# Nanobody mutations at the surface of an archaeal CRM domain protein

The surface covered by the binder combines a helical stretch of basic and hydrophobic side chains with nearby loops and strands that present both charged and nonpolar groups. It belongs to a CRM domain-containing protein from a Candidatus Bathyarchaeota archaeon, and the binder is a nanobody (VHH).

Target sequence, possibly one domain of the protein: MLKLWRTLPYSIKRQEKTVLTPKMKRRIKIALSTENPTVHIGKEGVTAQIIGEVAKQLEAREMIKAKILKTALHETEAKTIATTIAEQTEAELIDVRGHTFLLFKSKKKQ

Starting binder sequence: DVQLQASGGGSVQAGGSLRLSCVASQNISSSYAMGWYRQVPGSQRERVALIADDYISYAGSVEGRFTISRDNAKNSIYLQMNNLKPEDSAVYYCRAIASRDYWGQGTQVTVSS

Structure prediction before any mutation:
């Protein structure tokens, strides 16, 4: 008797993000070091609007640099803000340096 | 030190193609990253294409139209630009990051409607 159901192809389920090797991460950090931030996190911190903007930019550019303004830092550390945004956008946090951080998310098949 | 010489710019009609070349004066095969950037007057330089190790990334506005490549034997990187649009008009700079951050002098691309 043949079973009628098999596990659906994994291609429908969200697959693992592109895995950056340590070498690739280092090279990306170096390349983005002189780029200007394209997202600024202000005193309201991590908002739905910021998450939406970061997600949109990651889809368009794969890697972005964000800046945390001093007003966002008075109650929350830079790494906490960066980690929260990375998690909520399903992006990889590549580097946190001072008040800036780098995010990476590969473009995936739709 | 390393010098980068960019060439291949010019004027084309929308929908046309150009191939940019960037020749390094020394071996760049050990570079951390190589790429093409562009700048219009009054704006900041933007990343168009980047090679970091085996990873290649494009700006969304050029993806599917532009292709970065390199030829280590010729110490060169290239940008094939197809289906050009007026908004692609800019000075294009090549970049190589090795022991230091090296930039070419730029080559003008002008796309007319």
């Amino acid at each position: 008797m043949l079973k009628l159901w098999r596990t659906l192809p994994y291609s429908i389920k969200r697959q693992e993000k592109t895995v950056l090797t340590p070498k690739m991460k280092r090279r990306i950090k170096i390349a983005l070091s002189t780029e200007n931030p394209t997202v600024h996190i202000g005193k309201e911190g991590v908002t739905a609007q910021i998450i939406g903007e970061v997600a949109k930019q990651l889809e368009a550019r794969e890697m972005i640099k964000a800046k945390i303004l001093k007003t966002a830092l008075h109650e929350t550390e830079a790494k906490t803000i960066a980690t929260t945004i990375a998690e909520q956008t399903e992006a990889e946090l590549i580097d946190v340096r001072g008040h800036t951080f780098l995010l990476f998310k590969s473009k995936k098949k739709q | 030190d390393v010098q980068l010489q960019a060439s291949g710019g010019g004027s084309v009609q929308a929908g046309g193609s150009l191939r940019l070349s960037c020749v390094a004066s020394q071996n760049i095969s050990s570079s951390y990253a190589m790429g093409w950037y562009r700048q219009v007057p009054g704006s900041q330089r933007e990343r168009v294409a980047l090679i970091a190790d085996d990873y290649i990334s494009y700006a969304g506005s050029v993806e599917g139209r532009f292709t970065i490549s390199r030829d280590n034997a010729k110490n060169s990187i290239y940008l094939q630009m197809n289906n050009l649009k007026p908004e692609d008009s800019a000075v294009y700079y090549c970049r190589a990051i090795a022991s230091r951050d090296y930039w070419g002098q730029g080559t003008q691309v002008t796309v007319s409607s």

All structures and effects described here come from comparing computed models of the complex, and none is measured. Each step mutates the parent, the best binder so far. Numbering is sequential along each chain and follows no antibody scheme.

## CDR1 and CDR2 at the helix and strands

Step 1 combines Ala33Leu in CDR1 with Tyr55His in CDR2. Ala33 only grazes target Arg27 and Ala31, while Tyr55 lies against target Thr18, Met24, Met63 and Phe104 and hydrogen-bonds to Glu62. The predicted verdict is an improved binder, which becomes the parent. The pose shifts, Leu33 packs against target Arg27 and Ile28, and His55 holds no steady contact. Leucine may fill space along the helix while the smaller ring lets the binder resettle, but their contributions cannot be separated.

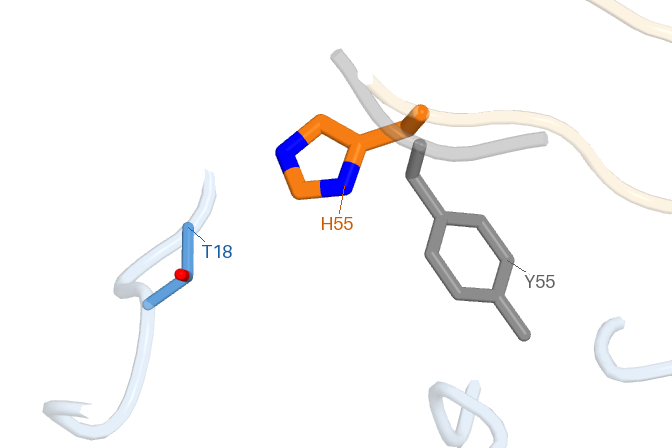
Tyr55His near target Thr18, with the old binder laid onto the new pose; the old side chain is gray, the new one orange and the target's residues blue. Each close-up shows one of several predicted models, with close polar atoms joined by dashes; the text follows the consensus of the predictions, so the two can differ.

Step 2, Ala52Ile, alters a CDR2 residue resting on target Met24. Enhanced binding is predicted to follow, and the mutation is carried forward. Ile52 reaches both target Met24 and Arg27. The larger hydrocarbon side chain probably covers more of the methionine and of the arginine's nonpolar stem.

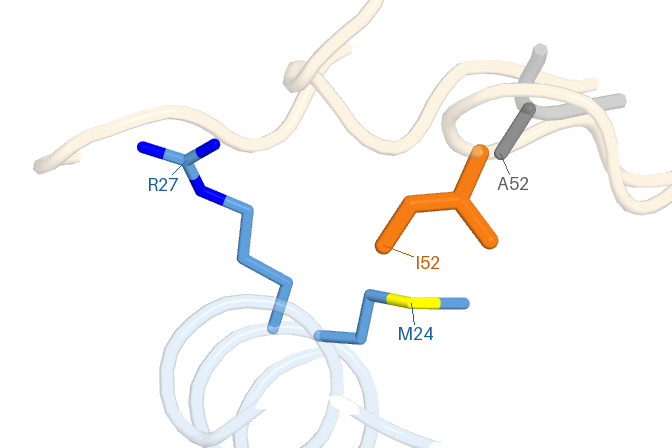
Ala52Ile with target Met24 and Arg27.

Step 3 pairs Leu33Trp with Asp53Asn. Leu33 sits against target Arg27, Ile28 and Ala31, and Asp53 just brushes Met24. The binder ends up with weaker predicted binding. Trp33 extends to target Met24 and Met63, while Asn53 remains marginal. The pose shifts, parting binder Ile52 from target Met24 and binder Ser57 from target Glu62. The indole may crowd its neighbors, although the lost charge at position 53 could also matter.

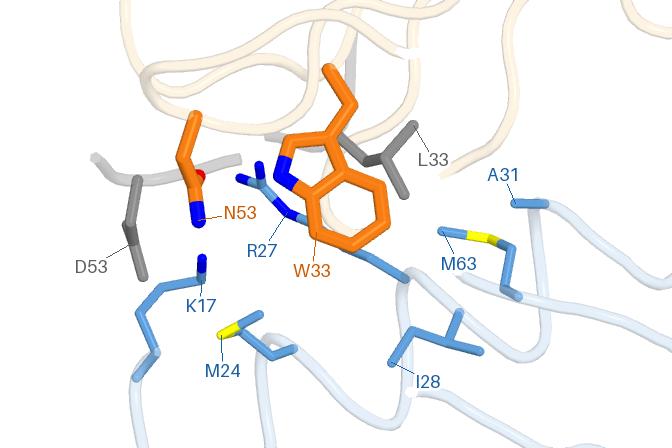
Leu33Trp and Asp53Asn with target Lys17, Met24, Arg27, Ile28, Ala31 and Met63.

## CDR3 and the far end of CDR2

Step 4 assesses Asp101Asn in CDR3, where the aspartate leans on target Ile30. The variant is predicted to perform like the parent, which is retained. Asn101 makes only glancing contact with that isoleucine, suggesting that neither the packing nor the charge contributes much.

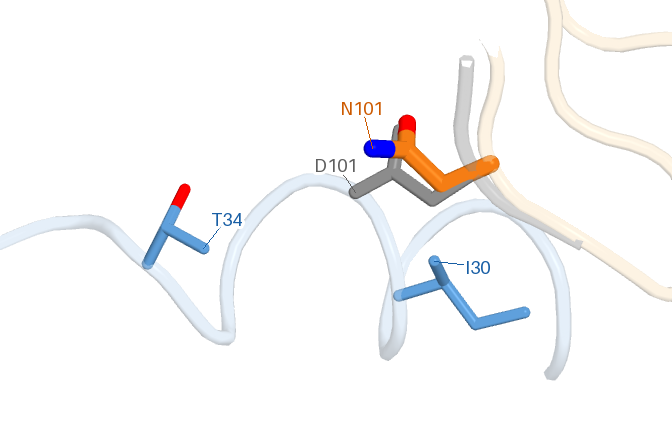
Asp101Asn with target Ile30 and Thr34.

Step 5, Ser57Leu, replaces a CDR2 serine that hydrogen-bonds to target Glu62. The computed verdict is an impaired binder. Leu57 packs against the glutamate but cannot donate a side-chain hydrogen bond, and binder His55 loses its own bond to Glu62. A carboxylate is probably poorly served by a hydrocarbon neighbor.

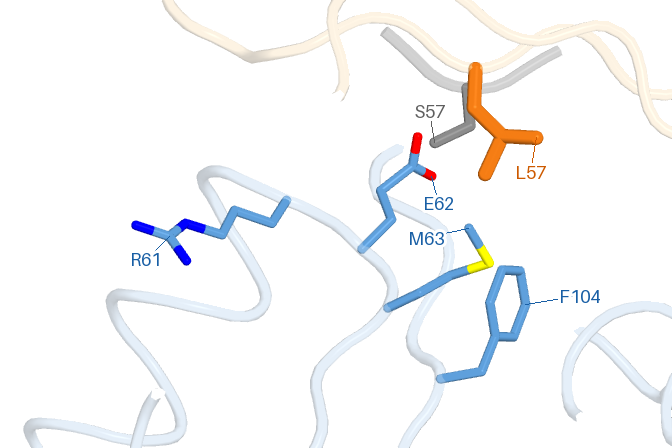
Ser57Leu with target Arg61, Glu62, Met63 and Phe104.

Step 6 changes the same Glu62-bonded serine by Ser57Gly. Binding is predicted to suffer. Gly57 barely reaches target Ala60, Arg61 and Met63, and binder Arg47 no longer packs on Met63. Since both a larger and a smaller residue do worse, the missing hydroxyl is a likelier cause than size.

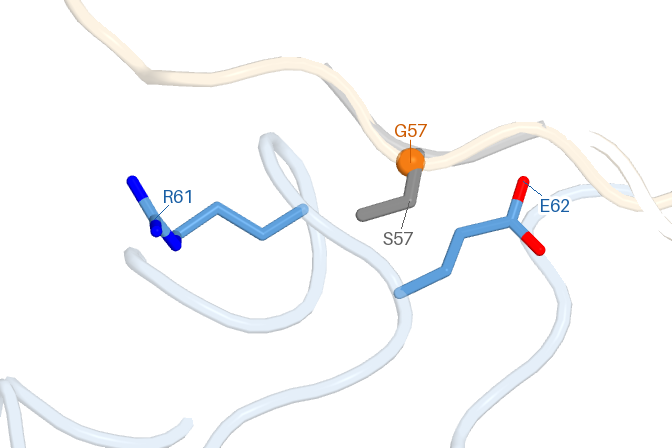
Ser57Gly with target Arg61 and Glu62, the old binder laid onto the new pose.

Step 7 introduces Ala59Met at a CDR2 position on the fringe of target Ala60 and Lys107. The binder ends up binding better in the model and becomes the parent. Met59 touches the same residues just as lightly, and binder His55 leaves target Thr18. The contacts do not explain the gain.

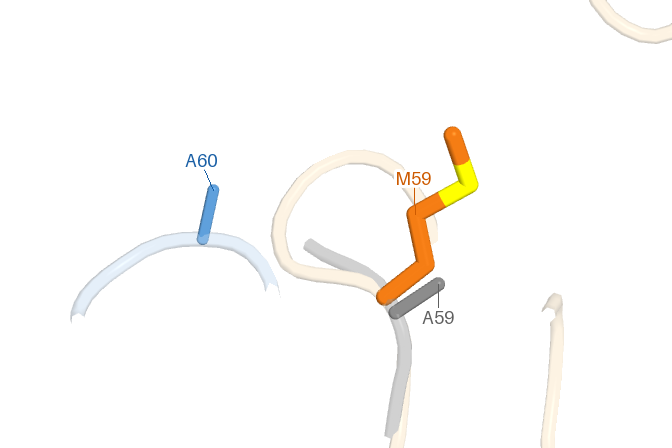
Ala59Met with target Ala60.

Step 8 assesses Ala98Gly, at a CDR3 residue with no persistent target contact. Predicted binding matches that of the parent, and the mutation is not kept. Gly98 also stays clear of the target, so the methyl group appears dispensable.

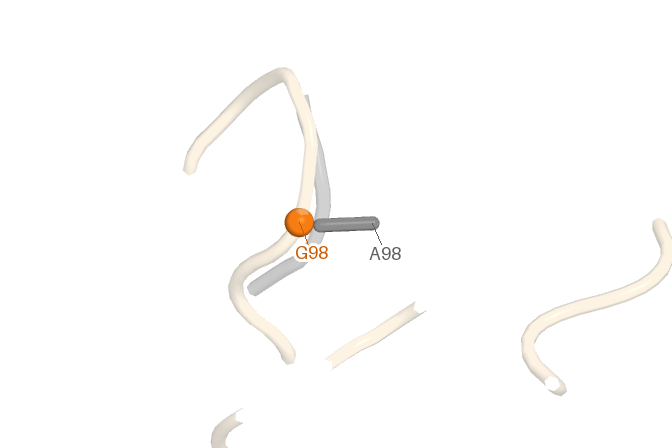
Ala98Gly, with no target residue close enough to be drawn.

## Contacts along the target helix

Step 9 combines Asp53Tyr with Arg95Met. In the current parent, Asp53 forms a salt bridge with target Arg27, while Arg95 in CDR3 packs on target Ala31 and hydrogen-bonds to its backbone. The predicted verdict is a poorer binder. Tyr53 lies against target Lys23 and Met24, and Met95 scarcely touches Ala31. The new packing apparently fails to repay the lost polar interactions, though either mutation could be responsible.

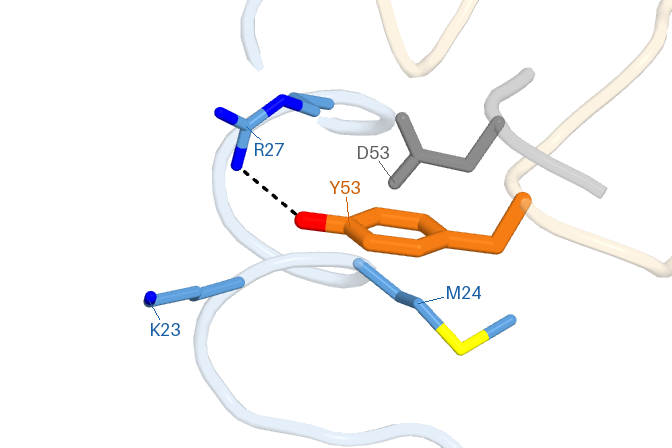
Asp53Tyr with target Lys23, Met24 and Arg27.

Step 10, Ile97Gly, removes a CDR3 side chain that packs against target Ile30. No net effect on binding is predicted, and the parent stands. Gly97 has no steady contact, but binder Tyr37 gains a hydrogen bond to target Glu35 and binder Ile52 reaches target Met63. Either the Ile30 contact is worth little or these adjustments offset its loss.

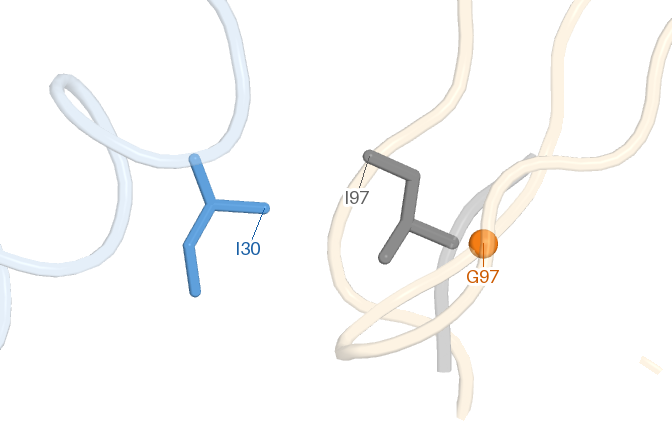
Ile97Gly with target Ile30.

## CDR2 and its partners in the other loops

Step 11 pairs Leu33Met with His55Asn. Leu33 now rests on target Ala31, and His55 hydrogen-bonds to target Glu62. The modelled binder ends up binding worse. Met33 contacts target Arg27 and Ile28, and Asn55 bonds to target Glu62 and Ser106. The pose shifts, however, and binder Ile52 and Asp53 both lose target Arg27. Losing that packing and the salt bridge may outweigh the new contacts.

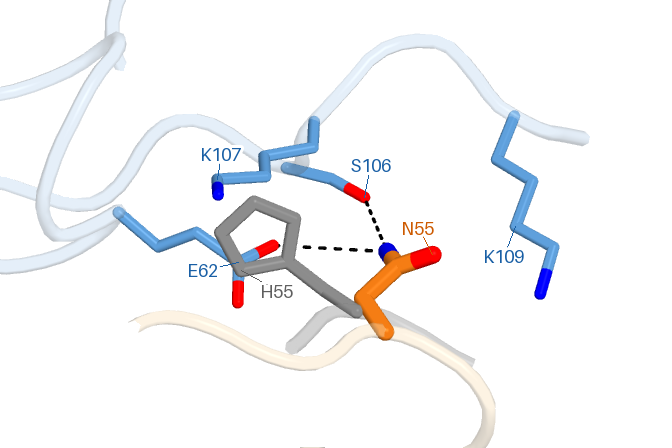
His55Asn with target Glu62, Ser106, Lys107 and Lys109, the old binder laid onto the new pose.

Step 12 assesses His55Arg with Ile97Val, replacing residues that contact target Glu62 and Ile30, respectively. The variant is predicted to underperform the parent by a wide margin. Arg55 lies on target Phe104 and Ser106 without bonding to Glu62, while Val97 contacts target Arg27 and Ile30. The pose again shifts and breaks the salt bridge from binder Asp53 to target Arg27, possibly to accommodate the long arginine.

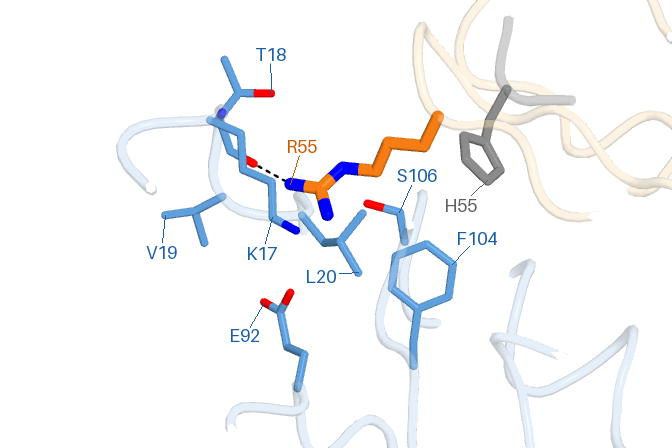
His55Arg with target Lys17, Thr18, Leu20, Glu92, Phe104 and Ser106.

Step 13, Ile56Leu, concerns a CDR2 residue that makes no lasting contact with the target. The computed verdict is an equivalent binder, and Ile56 stays. Leu56 only skims target Glu62, consistent with a conservative exchange outside the main contact surface.

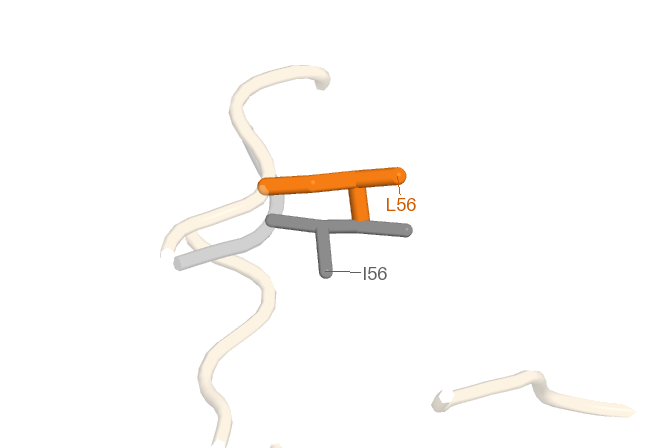
Ile56Leu, with no target residue near enough to be drawn.

Step 14 changes the binder by Asp53Leu and Arg95Tyr, replacing the salt-bridge partner of target Arg27 and the hydrogen-bond donor to the target Ala31 backbone. A large impairment is predicted to follow. Leu53 packs on target Met24 and Tyr95 on Ala31, but neither polar interaction survives. Binder Leu33 also leaves target Ala31, and binder Ile52 leaves target Arg27. As in step 9, packing seems an inadequate substitute for this pair of charged residues.

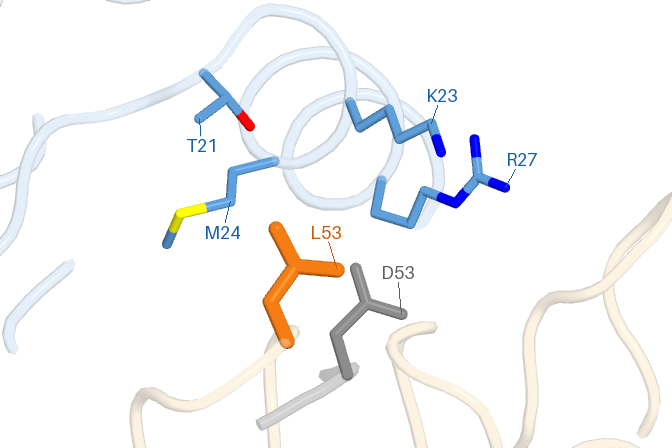
Asp53Leu with target Thr21, Lys23, Met24 and Arg27.

Step 15 combines Tyr58Phe with Arg95Thr. Tyr58 in CDR2 hydrogen-bonds through its backbone to target Lys107, and Arg95 engages target Ala31. Predicted binding ends up weaker. Phe58 preserves the backbone bond, whereas the short Thr95 has no steady contact. Loss of the arginine is therefore the likelier cause, although it is not tested alone.

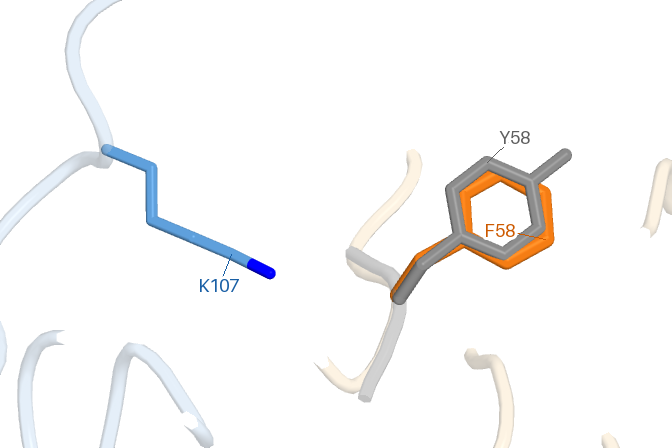
Tyr58Phe with target Lys107.

Step 16 assesses His55Arg by itself, again replacing the histidine bonded to target Glu62. In the model, the variant falls far below the parent. Arg55 packs against target Lys17, Leu20, Phe104 and Ser106, bonds to the Thr18 backbone and forms a salt bridge with Glu92. It also brings its positive charge close to Lys17, and the shifted pose separates binder Gln44 from target Asn36 and binder Ile52 from target Arg27. Displacement and repulsion plausibly outweigh the added contacts, and this mutation could account for the result of step 12 on its own.

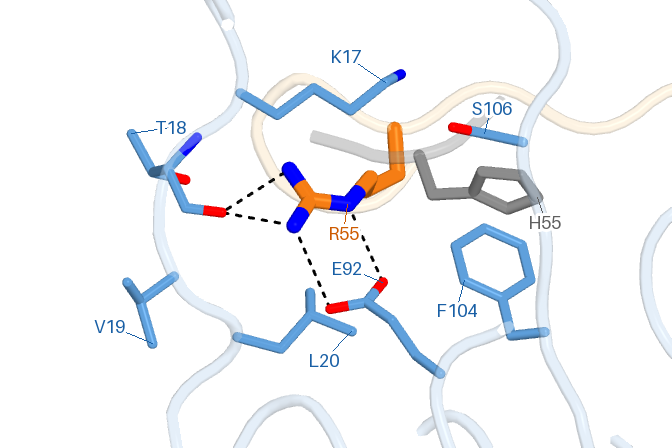
His55Arg with target Lys17, Thr18, Leu20, Glu92, Phe104 and Ser106, the old binder laid onto the new pose.

## Around target Arg27 and Glu62

Step 17, Tyr32Gln, replaces a CDR1 ring that packs against target Arg27. The predicted verdict is a weakened binder. Gln32 still touches the arginine and adds a hydrogen bond to it. An aromatic face can offer broad packing and cation–π attraction, which an exposed hydrogen bond may not match.

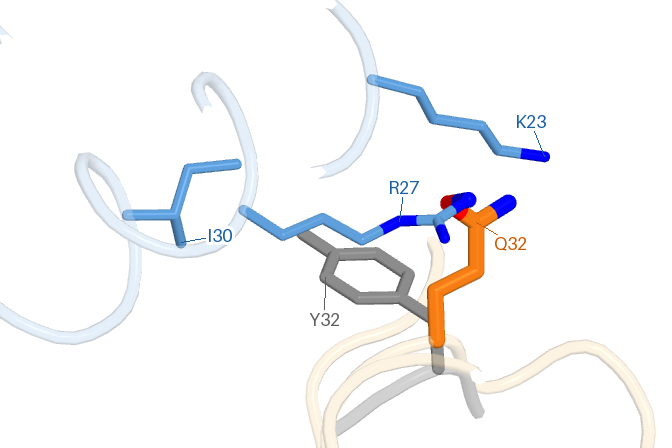
Tyr32Gln with target Lys23, Arg27 and Ile30.

Step 18 exchanges the same Arg27-facing ring by Tyr32Ser. What follows is a predicted loss of binding strength. Ser32 also touches and hydrogen-bonds to target Arg27, while binder Asp53 stops packing against it. The agreement between glutamine and serine supports the inference that the ring itself is useful.

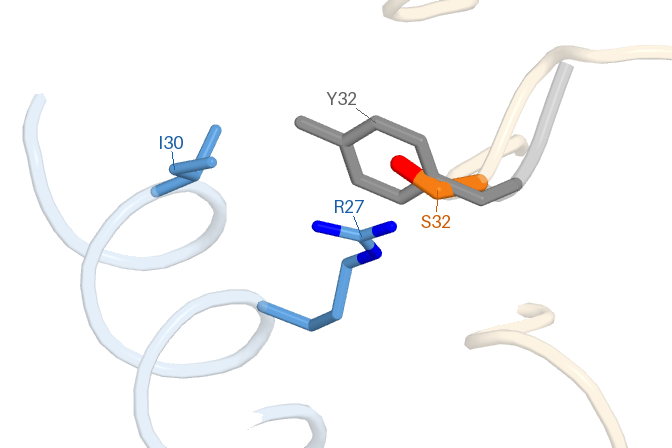
Tyr32Ser with target Arg27 and Ile30.

Step 19 pairs Ser57Arg with Ile97Leu, at residues that hydrogen-bond to target Glu62 and pack on target Ile30, respectively. The binder ends up binding less well in the model. Arg57 turns to a salt bridge with target Glu35 and contacts Met63, both partners of binder Arg47 in the starting design. Leu97 packs on target Arg27 and Ile30. The pose shifts, costing binder Tyr32 its contact with target Arg27 and binder Gln44 its hold on target Asn36. Losing the Glu62 bond fits the other results at position 57, but a contribution from Leu97 cannot be excluded.

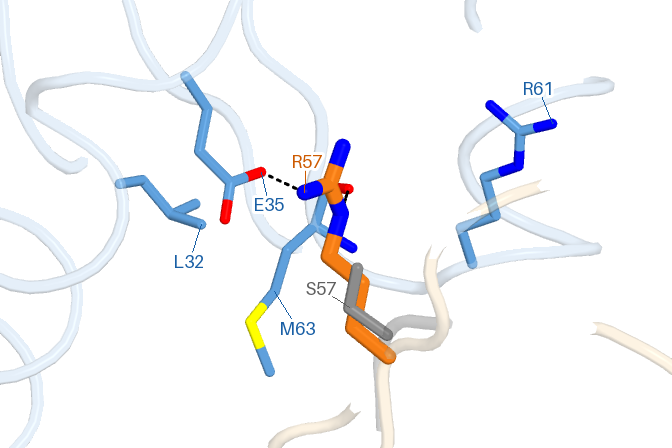
Ser57Arg with target Leu32, Glu35, Arg61 and Met63, the old binder laid onto the new pose.

## The interface as a whole

The best design is the one from step 7, carrying Ala33Leu, Ala52Ile, Tyr55His and Ala59Met. It is predicted to bind far better than the starting nanobody, and its interface is modelled with confidence.

Final binder sequence: DVQLQASGGGSVQAGGSLRLSCVASQNISSSYLMGWYRQVPGSQRERVALIIDDHISYMGSVEGRFTISRDNAKNSIYLQMNNLKPEDSAVYYCRAIASRDYWGQGTQVTVSS

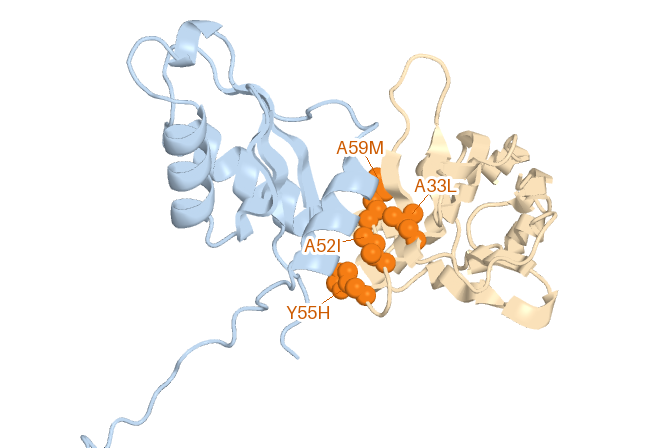
The whole final complex, with the target pale blue, the binder pale orange and the side chains that differ from the start as orange spheres.

Along the target helix, the predictions favor an aromatic ring at binder position 32 against target Arg27, and isoleucine at 52 over target Met24, Arg27 and Ile28. Leucine at 33, an acid at 53 facing target Arg27, and arginine at 95 reaching the target Ala31 backbone also appear favored, although these positions are only changed in combinations.

At target Glu62, the predictions favor compact hydrogen-bonding side chains, namely serine at binder position 57 and histidine at 55, the latter introduced together with Leu33. Methionine at 59 helps for reasons the contacts leave unclear. The binder's framework adds Gln44 against target Asn36, Arg47 against target Glu35 and Met63, Gly60 against the target Ala60 backbone and Glu63 against target Lys107, none of them tested by mutation. Binder positions 56, 97, 98 and 101 tolerate the single changes tried.

The predictions argue against arginine at 55, against removing the hydroxyl at 57 or the ring at 32, and against replacing the charges at 53 and 95 together. They also caution against long or bulky side chains that gain contacts of their own while pulling the binder's other residues away from target Arg27 and Glu62.